User: The target is an Hpt domain-containing protein from Pseudomonadota, possibly just one domain of it, and the binder is a nanobody.

Target sequence: MELLKSSRLDREELLRLSPEDDREALAVVAHKIKGAARIAQASRLIECCDELEDACQQALASQEIARRWAATSQAMLELAQALQQQLTLADQGTVSES

Starting nanobody: QVQLVETGGGLVQAGGSLRLSCVASGGTSSINGMGWFRQAPGKERDFVAGINLKSGRTYYQDSVKGRFTISRDNAKNTVYLQMNSLKPEDTAVYYCKAVIPPRYGPYVFVDVWGRGTLVTVSS

Predicted structure:
Amino acid sequence: MELLKSSRLDREELLRLSPEDDREALAVVAHKIKGAARIAQASRLIECCDELEDACQQALASQEIARRWAATSQAMLELAQALQQQLTLADQGTVSES
Amino acid sequence: QVQLVETGGGLVQAGGSLRLSCVASGGTSSINGMGWFRQAPGKERDFVAGINLKSGRTYYQDSVKGRFTISRDNAKNTVYLQMNSLKPEDTAVYYCKAVIPPRYGPYVFVDVWGRGTLVTVSS
Repeated sequence: MELLKSSRLDREELLRLSPEDDREALAVVAHKIKGAARIAQASRLIECCDELEDACQQALASQEIARRWAATSQAMLELAQALQQQLTLADQGTVSES
Repeated sequence: QVQLVETGGGLVQAGGSLRLSCVASGGTSSINGMGWFRQAPGKERDFVAGINLKSGRTYYQDSVKGRFTISRDNAKNTVYLQMNSLKPEDTAVYYCKAVIPPRYGPYVFVDVWGRGTLVTVSS
């Protein structure tokens, strides 16, 4: 599934960045992930991305950025798990994901 | 060239209150966020509280939550830190910080720091 693969690749990109050193790149990646999250209607992930993008631009410790970075990563994992579960249920005669 | 000046530090007994002020000058409409950090003797500079100057959203270190309040007066280009229920472990030099987004090109944020104001909390 294209959305699941895209979500996993975006999460890998997020995880390669450091809250301590890469706040500019984190803001860019959070903005990119937010766009995809809107298409997927993943409300919690949208909120996490908003918070991460905003935190990168504020007078905050890297620990505050790290918390939002971790929350965004977790929300992406949860989305991937939900998408994978939909694929599994489609094999059992429920809603199919092409 | 944004400049930050902190005032309001001093000596206070445990349980007391102080209000710090940070006045920004020079190109202040470009500031996205302001905040307070503190440095105790022999320790690294540590985050205390921050405020998003566009949205008004506030952020706090867990150890000061419920005791400290950050606020702003945009007309005066000033950010305040109201410190209540002060403890000896709050003793530090308090620094104001501002974050300025890029004017041109890619994301490159500029950090501006004040010179600091000493807060001493006696037991």

Where is the site?

Reply: It covers helical target residues around Arg23 to His31 and Glu53 to Gln57, plus the loop from Gln58 to Ala61. Numbering is sequential along each chain rather than by an antibody scheme. Every structure and binding effect here is computed, not measured. Each trial makes substitutions in the nanobody and is compared with the reference, the best design so far.

User: Gain, loss or no change from Gly50 to Arg, Ile51 to Ser and Tyr107 to Met?

Reply: A large predicted loss, with no reliable pose. In the reference, CDR2 residues 50 and 51 graze the target loop, while Tyr107 in CDR3 rests on the target's Ala27 and Val28. Crowding by arginine or removal of the ring could each be responsible.

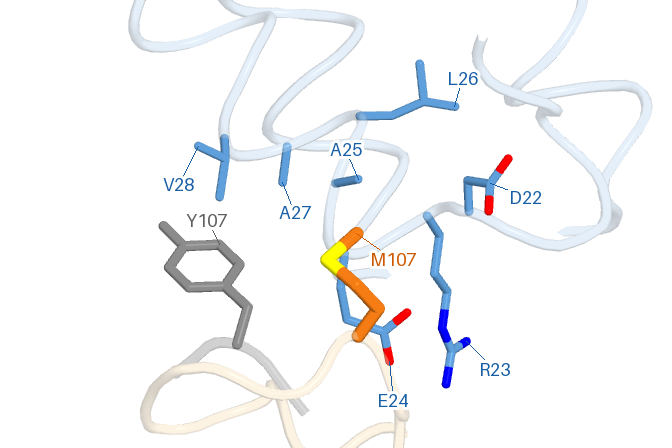
Tyr107 to Met overlaid near target Ala27 and Val28, with the old side chain gray, the new one orange and target residues blue. Only one of the repeated predictions is pictured each time, with dashes for its possible hydrogen bonds; the discussion ignores those that don't recur across predictions.

User: Would Gly33 to Leu, Gly50 to Ser, Tyr59 to Trp and Val99 to Ile tighten or loosen the grip?

Reply: Loosen it sharply, the prediction says, leaving no trustworthy pose. Tyr59 hydrogen-bonds to the target's Asp54 and touches its Leu60, while Val99 lies against target residues Gln57 to Ala59. Every substitution adds bulk near the target loop, which may lack room.

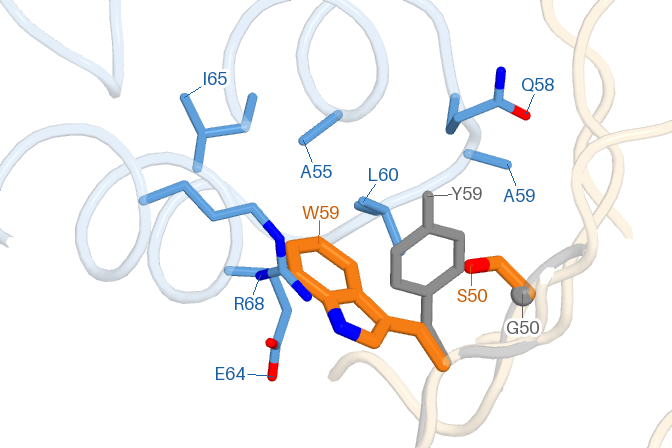
Tyr59 to Trp and Gly50 to Ser overlaid near target Ala59 and Leu60.

User: Leu53 to Trp: keep or toss, binding-wise?

Reply: Keep; predicted binding improves, and this becomes the reference. Both side chains at this CDR2 position only brush the target's Gln58, so contacts do not explain the gain.

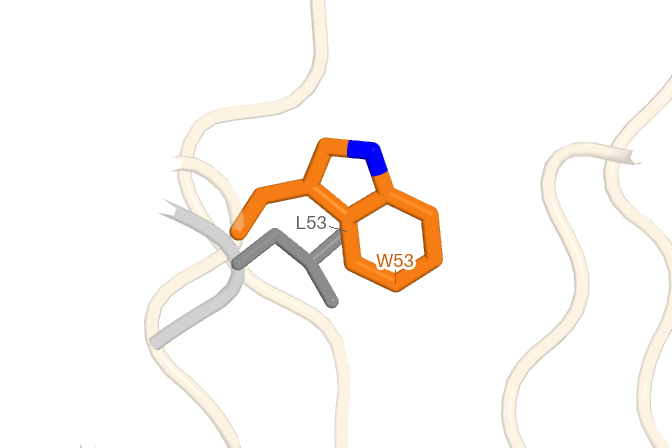
Leu53 to Trp, with no target residue close enough to draw.

User: Is binding gained or reduced with Arg57 to Lys, Val108 to Thr and Val110 to Asn?

Reply: Greatly reduced in the model, which finds no dependable pose. In the reference, Arg57 in CDR2 forms a salt bridge with the target's Glu51. In CDR3, Val108 leans on the target's Glu24 and Val110 has no steady contact. This trial cannot separate their effects.

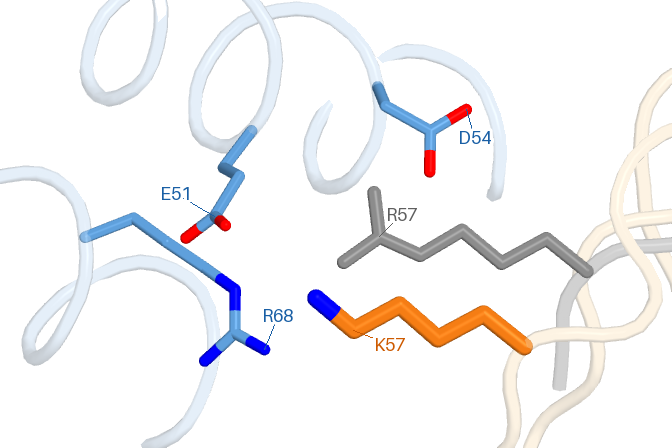
Arg57 to Lys beside target Glu51, Asp54 and Arg68.

User: Does Val110 to Asn alone lose or gain affinity relative to the reference?

Reply: It loses much predicted affinity, and the pose becomes uncertain. Val110 has no lasting target contact to give up, so an effect on CDR3's shape is one possibility. This substitution could be enough to explain the previous trial.

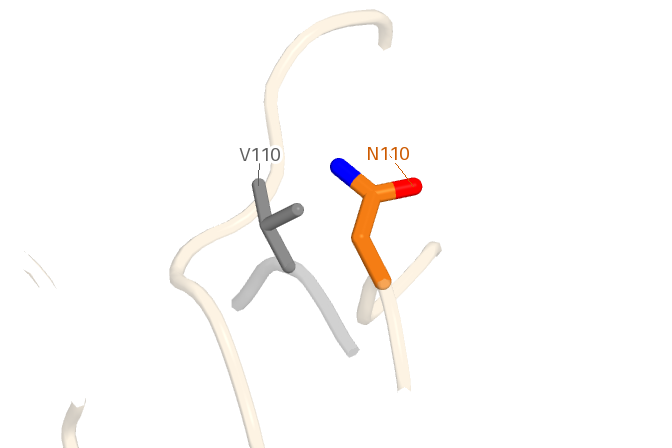
Val110 to Asn, with no target residue in drawing range.

User: If the reference acquires Gly33 to Trp, Trp53 to Phe, Tyr59 to Phe and Lys97 to Glu, which way does binding move?

Reply: Far downward, by prediction, with no settled pose. Phe59 lacks the hydroxyl for bonding to the target's Asp54, and Trp33 puts a large ring where CDR1 skirts the target loop. Glu97 might suit the target's nearby Arg23 better than lysine does, but no benefit shows in this combination.

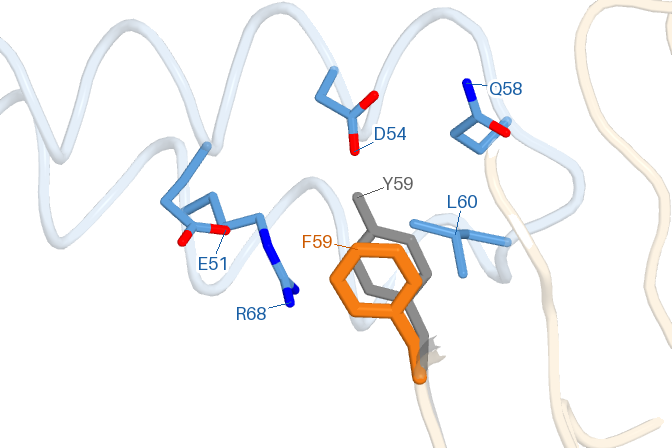
Tyr59 to Phe overlaid near target Asp54 and Leu60.

User: Gain, loss or no change from Val108 to Thr alone?

Reply: Essentially no predicted change, so the reference stays. Threonine, similar in shape but more polar, touches the target's Glu24 more lightly, while the binder's Asn32 picks up packing on the target's Gln57. Valine's contact appears dispensable.

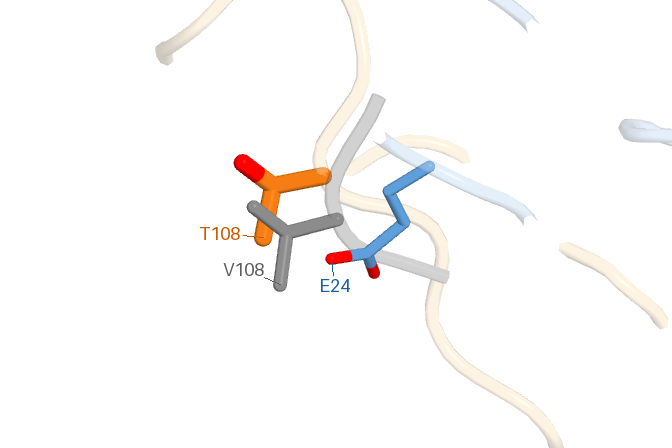
Val108 to Thr beside target Glu24.

User: Would Asn52 to Lys, Arg57 to Glu, Lys97 to Leu and Phe109 to Gln tighten or loosen the grip?

Reply: Loosen it greatly; no credible pose is predicted. Asn52 normally hydrogen-bonds to the target's Asp54, and the Phe109 ring sits among target Arg23, Glu24, Cys56 and Gln57. Both side chains are replaced, and Glu57 would face the target's like-charged Glu51. Any of these could hurt.

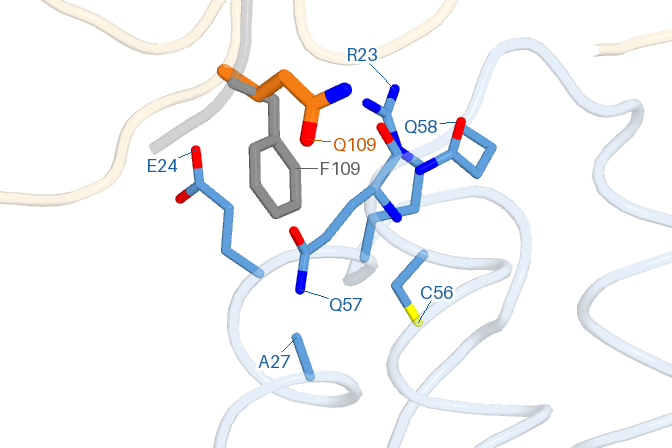
Phe109 to Gln overlaid near target Arg23, Glu24, Cys56 and Gln57.

User: Asn32 to Phe: keep or toss?

Reply: Toss; computed binding is far worse, without a clear pose. Asn32 in CDR1 makes a backbone hydrogen bond to the target's Gln58. Phenylalanine has the same backbone atoms, so its bulky ring may be preventing that close approach.

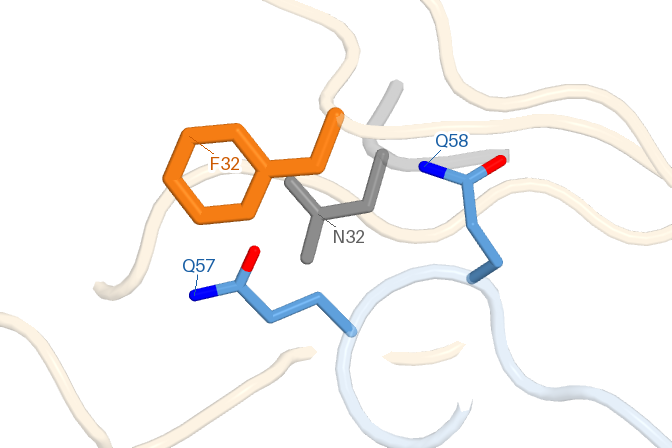
Asn32 to Phe beside target Gln57 and Gln58.

User: Is binding gained or reduced with Asn32 to Asp, Lys97 to Pro and Asp111 to Asn?

Reply: Heavily reduced, as modelled, and no pose holds. Neutral Asn111 cannot keep the salt bridge to the target's Arg23. Proline may distort the base of CDR3, where Lys97 touches the target's Ala59, and Asp32 brings charge beside the target loop. Their shares are unknown.

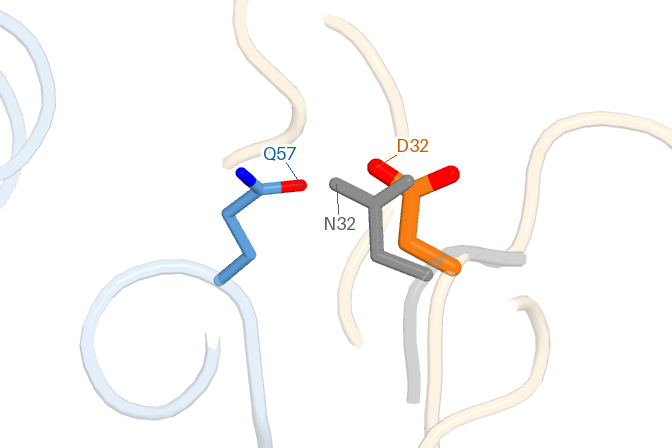
Asn32 to Asp overlaid near target Gln57.

User: Does a variant with Gly33 to Asp, Ile51 to Asp, Asn52 to Asp and Val108 to Ile lose or gain affinity?

Reply: It is predicted to lose a great deal, with no convincing pose. The new aspartates cluster near the target loop, and Asp52 replaces a hydrogen-bond partner of the target's Asp54 with a like charge. Repulsion is plausible, though not isolated.

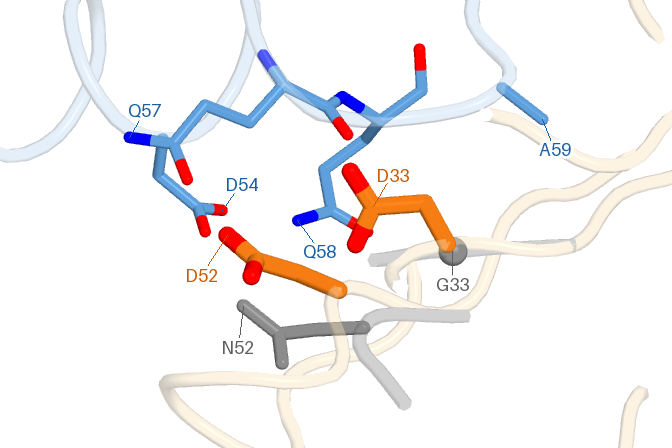
Asn52 to Asp and Gly33 to Asp overlaid near target Asp54 and Gln57 to Ala59.

User: With Met34 to Val, Arg57 to Lys and Pro101 to Ser, which way does binding move?

Reply: Strongly upward in the prediction, making this the reference. Val34 grazes the target's Ala59 as methionine did, and position 101 still has no steady contact. Lys57 gives up the salt bridge to target Glu51 and sits near the like-charged target Arg68. Elsewhere, Asn32 gains packing on target Gln57, and Phe109 a backbone hydrogen bond to target Arg23. The binder's loops may settle better, but no single substitution can be credited.

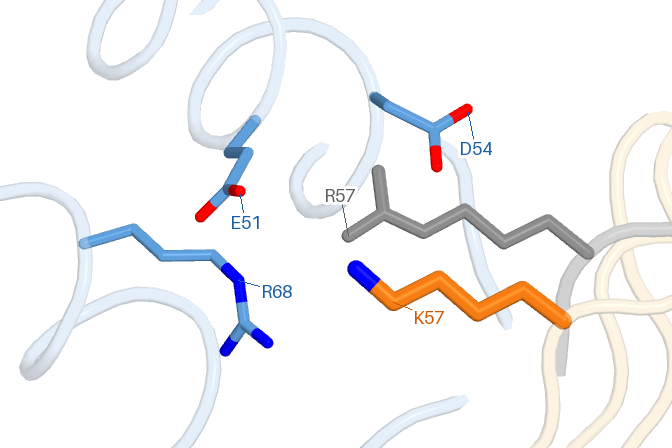
Arg57 to Lys with target Glu51, Asp54 and Arg68.

User: Gain, loss or no change from Tyr59 to Leu, Gly105 to Arg, Val108 to Thr and Val110 to Asn?

Reply: A predicted gain, and all are carried forward. Tyr59 in this reference only packs on the target's Leu60; leucine keeps that nonpolar contact and also reaches target Glu64. Arg105 makes no steady contact, and Thr108 and Asn110 only skim the target. Leu59 may help, but is not tested alone. Asn110, damaging earlier, is accommodated here, so its effect apparently depends on the surrounding sequence.

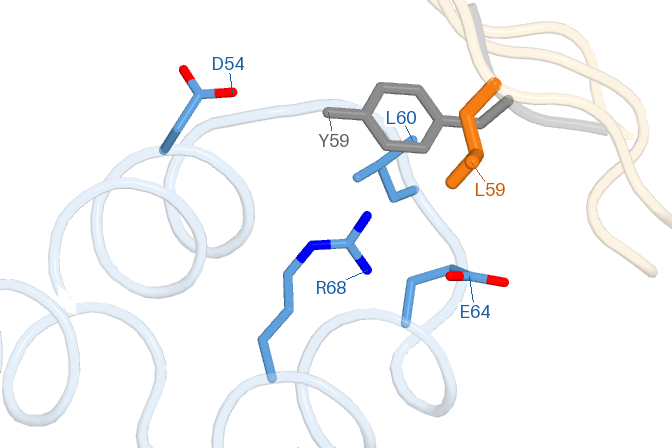
Tyr59 to Leu beside target Leu60 and Glu64.

User: Would Val34 to Ile, Gly35 to Val, Tyr107 to Arg and Phe109 to Leu tighten or loosen the grip?

Reply: Loosen it severely, with no firm pose predicted. In the reference, Tyr107 packs on target Ala27 and Val28 and hydrogen-bonds to target His31 and Glu53, while Phe109 spans both helical stretches. Removing both rings probably costs packing, though added bulk at 34 and 35 may also matter.

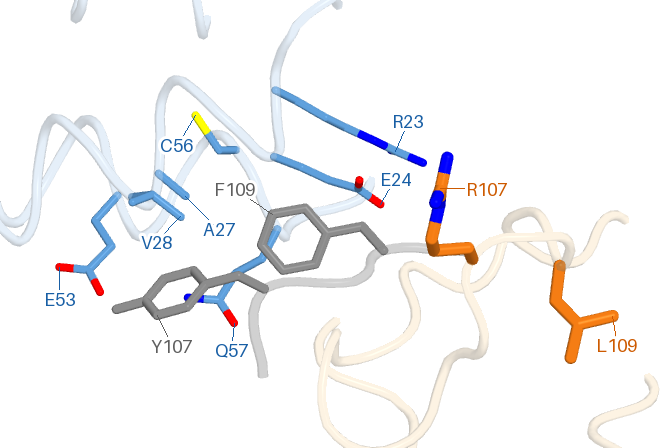
Phe109 to Leu and Tyr107 to Arg overlaid near target Arg23, Ala27, Val28 and Glu53.

User: Gly35 to Phe: keep or toss?

Reply: Toss; modelled binding falls steeply and the pose is unresolved. Gly35 lies just within reach of the target's Ala59. A ring there probably blocks the target loop or disturbs the nanobody's own packing.

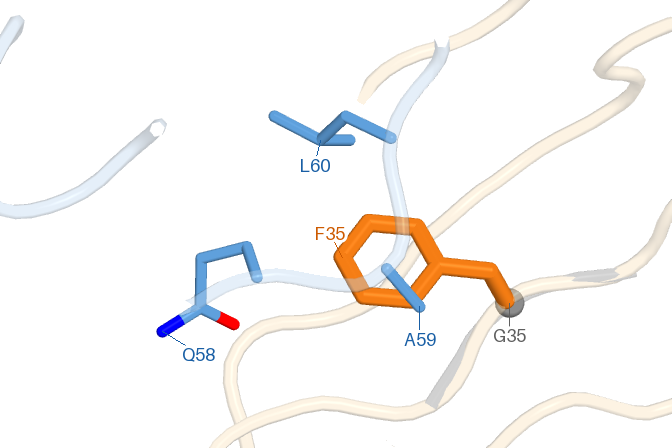
Gly35 to Phe overlaid near target Gln58, Ala59 and Leu60.

User: Is binding gained or reduced with Gly33 to Lys, Lys97 to Leu and Phe109 to Leu?

Reply: Much reduced, by computation, with no reliable pose. Leu97 removes a positive charge near the target's Arg23, but Lys33 may crowd the target loop, and Leu109 offers less surface than the ring it replaces. The cause is not isolated.

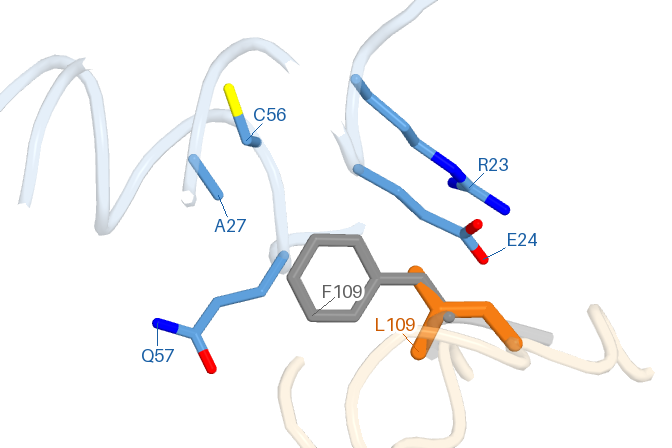
Phe109 to Leu overlaid near target Arg23, Glu24, Ala27, Cys56 and Gln57.

User: Does a variant with Asn32 to Tyr, Gly33 to Ala and Phe109 to Tyr lose or gain affinity?

Reply: It loses substantially in the prediction, and its placement is uncertain. Tyr32 puts a ring beside target Gln57 and Gln58, echoing the unfavorable Phe32. Ala33's methyl or Tyr109's hydroxyl might also fit poorly, but neither is tested separately.

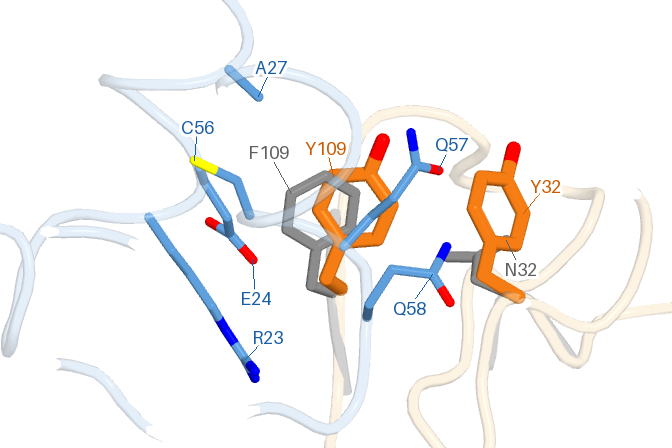
Phe109 to Tyr and Asn32 to Tyr overlaid near target Arg23, Cys56, Gln57 and Gln58.

User: If the reference acquires Trp53 to Arg, which way does binding move?

Reply: Probably nowhere; the prediction stays about flat and the reference stands. Arginine, like tryptophan, only brushes the target's Gln58, so an aromatic side chain seems unnecessary here.

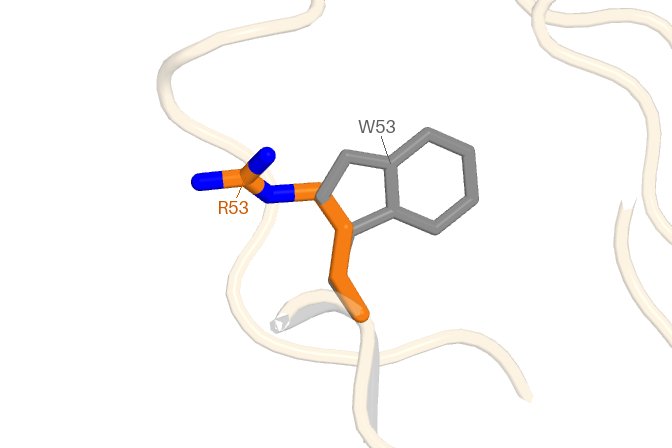
Trp53 to Arg, with no target residue near enough to show.

User: Which design is best overall?

Reply: The current reference, predicted to bind far better than the start and with a confidently modelled interface. It carries Met34 to Val, Leu53 to Trp, Arg57 to Lys, Tyr59 to Leu, Pro101 to Ser, Gly105 to Arg, Val108 to Thr and Val110 to Asn.

Final nanobody: QVQLVETGGGLVQAGGSLRLSCVASGGTSSINGVGWFRQAPGKERDFVAGINWKSGKTLYQDSVKGRFTISRDNAKNTVYLQMNSLKPEDTAVYYCKAVISPRYRPYTFNDVWGRGTLVTVSS

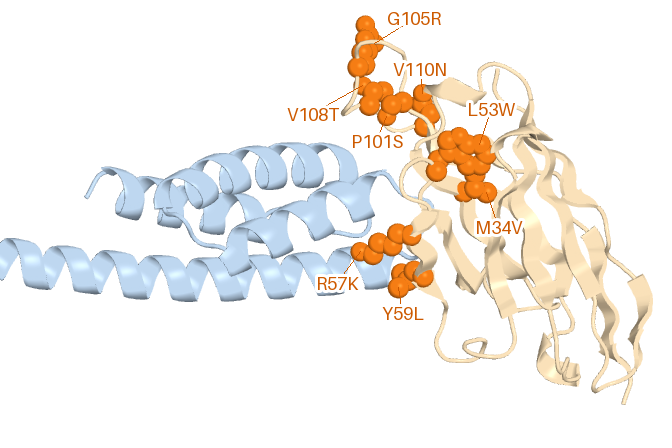
The final complex, with the target pale blue, the binder pale orange and side chains that differ from the start as orange spheres.

User: What does this target want from a binder?

Reply: On the target's helices, the predictions favor aromatic CDR3 side chains: Tyr107 to pack and hydrogen-bond around target His31 and Glu53, and Phe109 to bridge target Arg23 and Gln57. Acidic Asp111 pairs with target Arg23. Around the target loop, they favor nonpolar packing from Phe37, Phe47, Leu59 and Val99, with small, neutral hydrogen-bonders at Asn32 and Asn52. Much of this rests on contacts and combined substitutions.

Positions 53 and 108 allow some variety, the salt bridge from 57 is dispensable, and 110 depends on context. The clearest things to avoid are rings at 32 and 35. More tentatively, the predictions favor keeping glycine at 33 and 50 and avoiding negative charge facing the target's Asp54.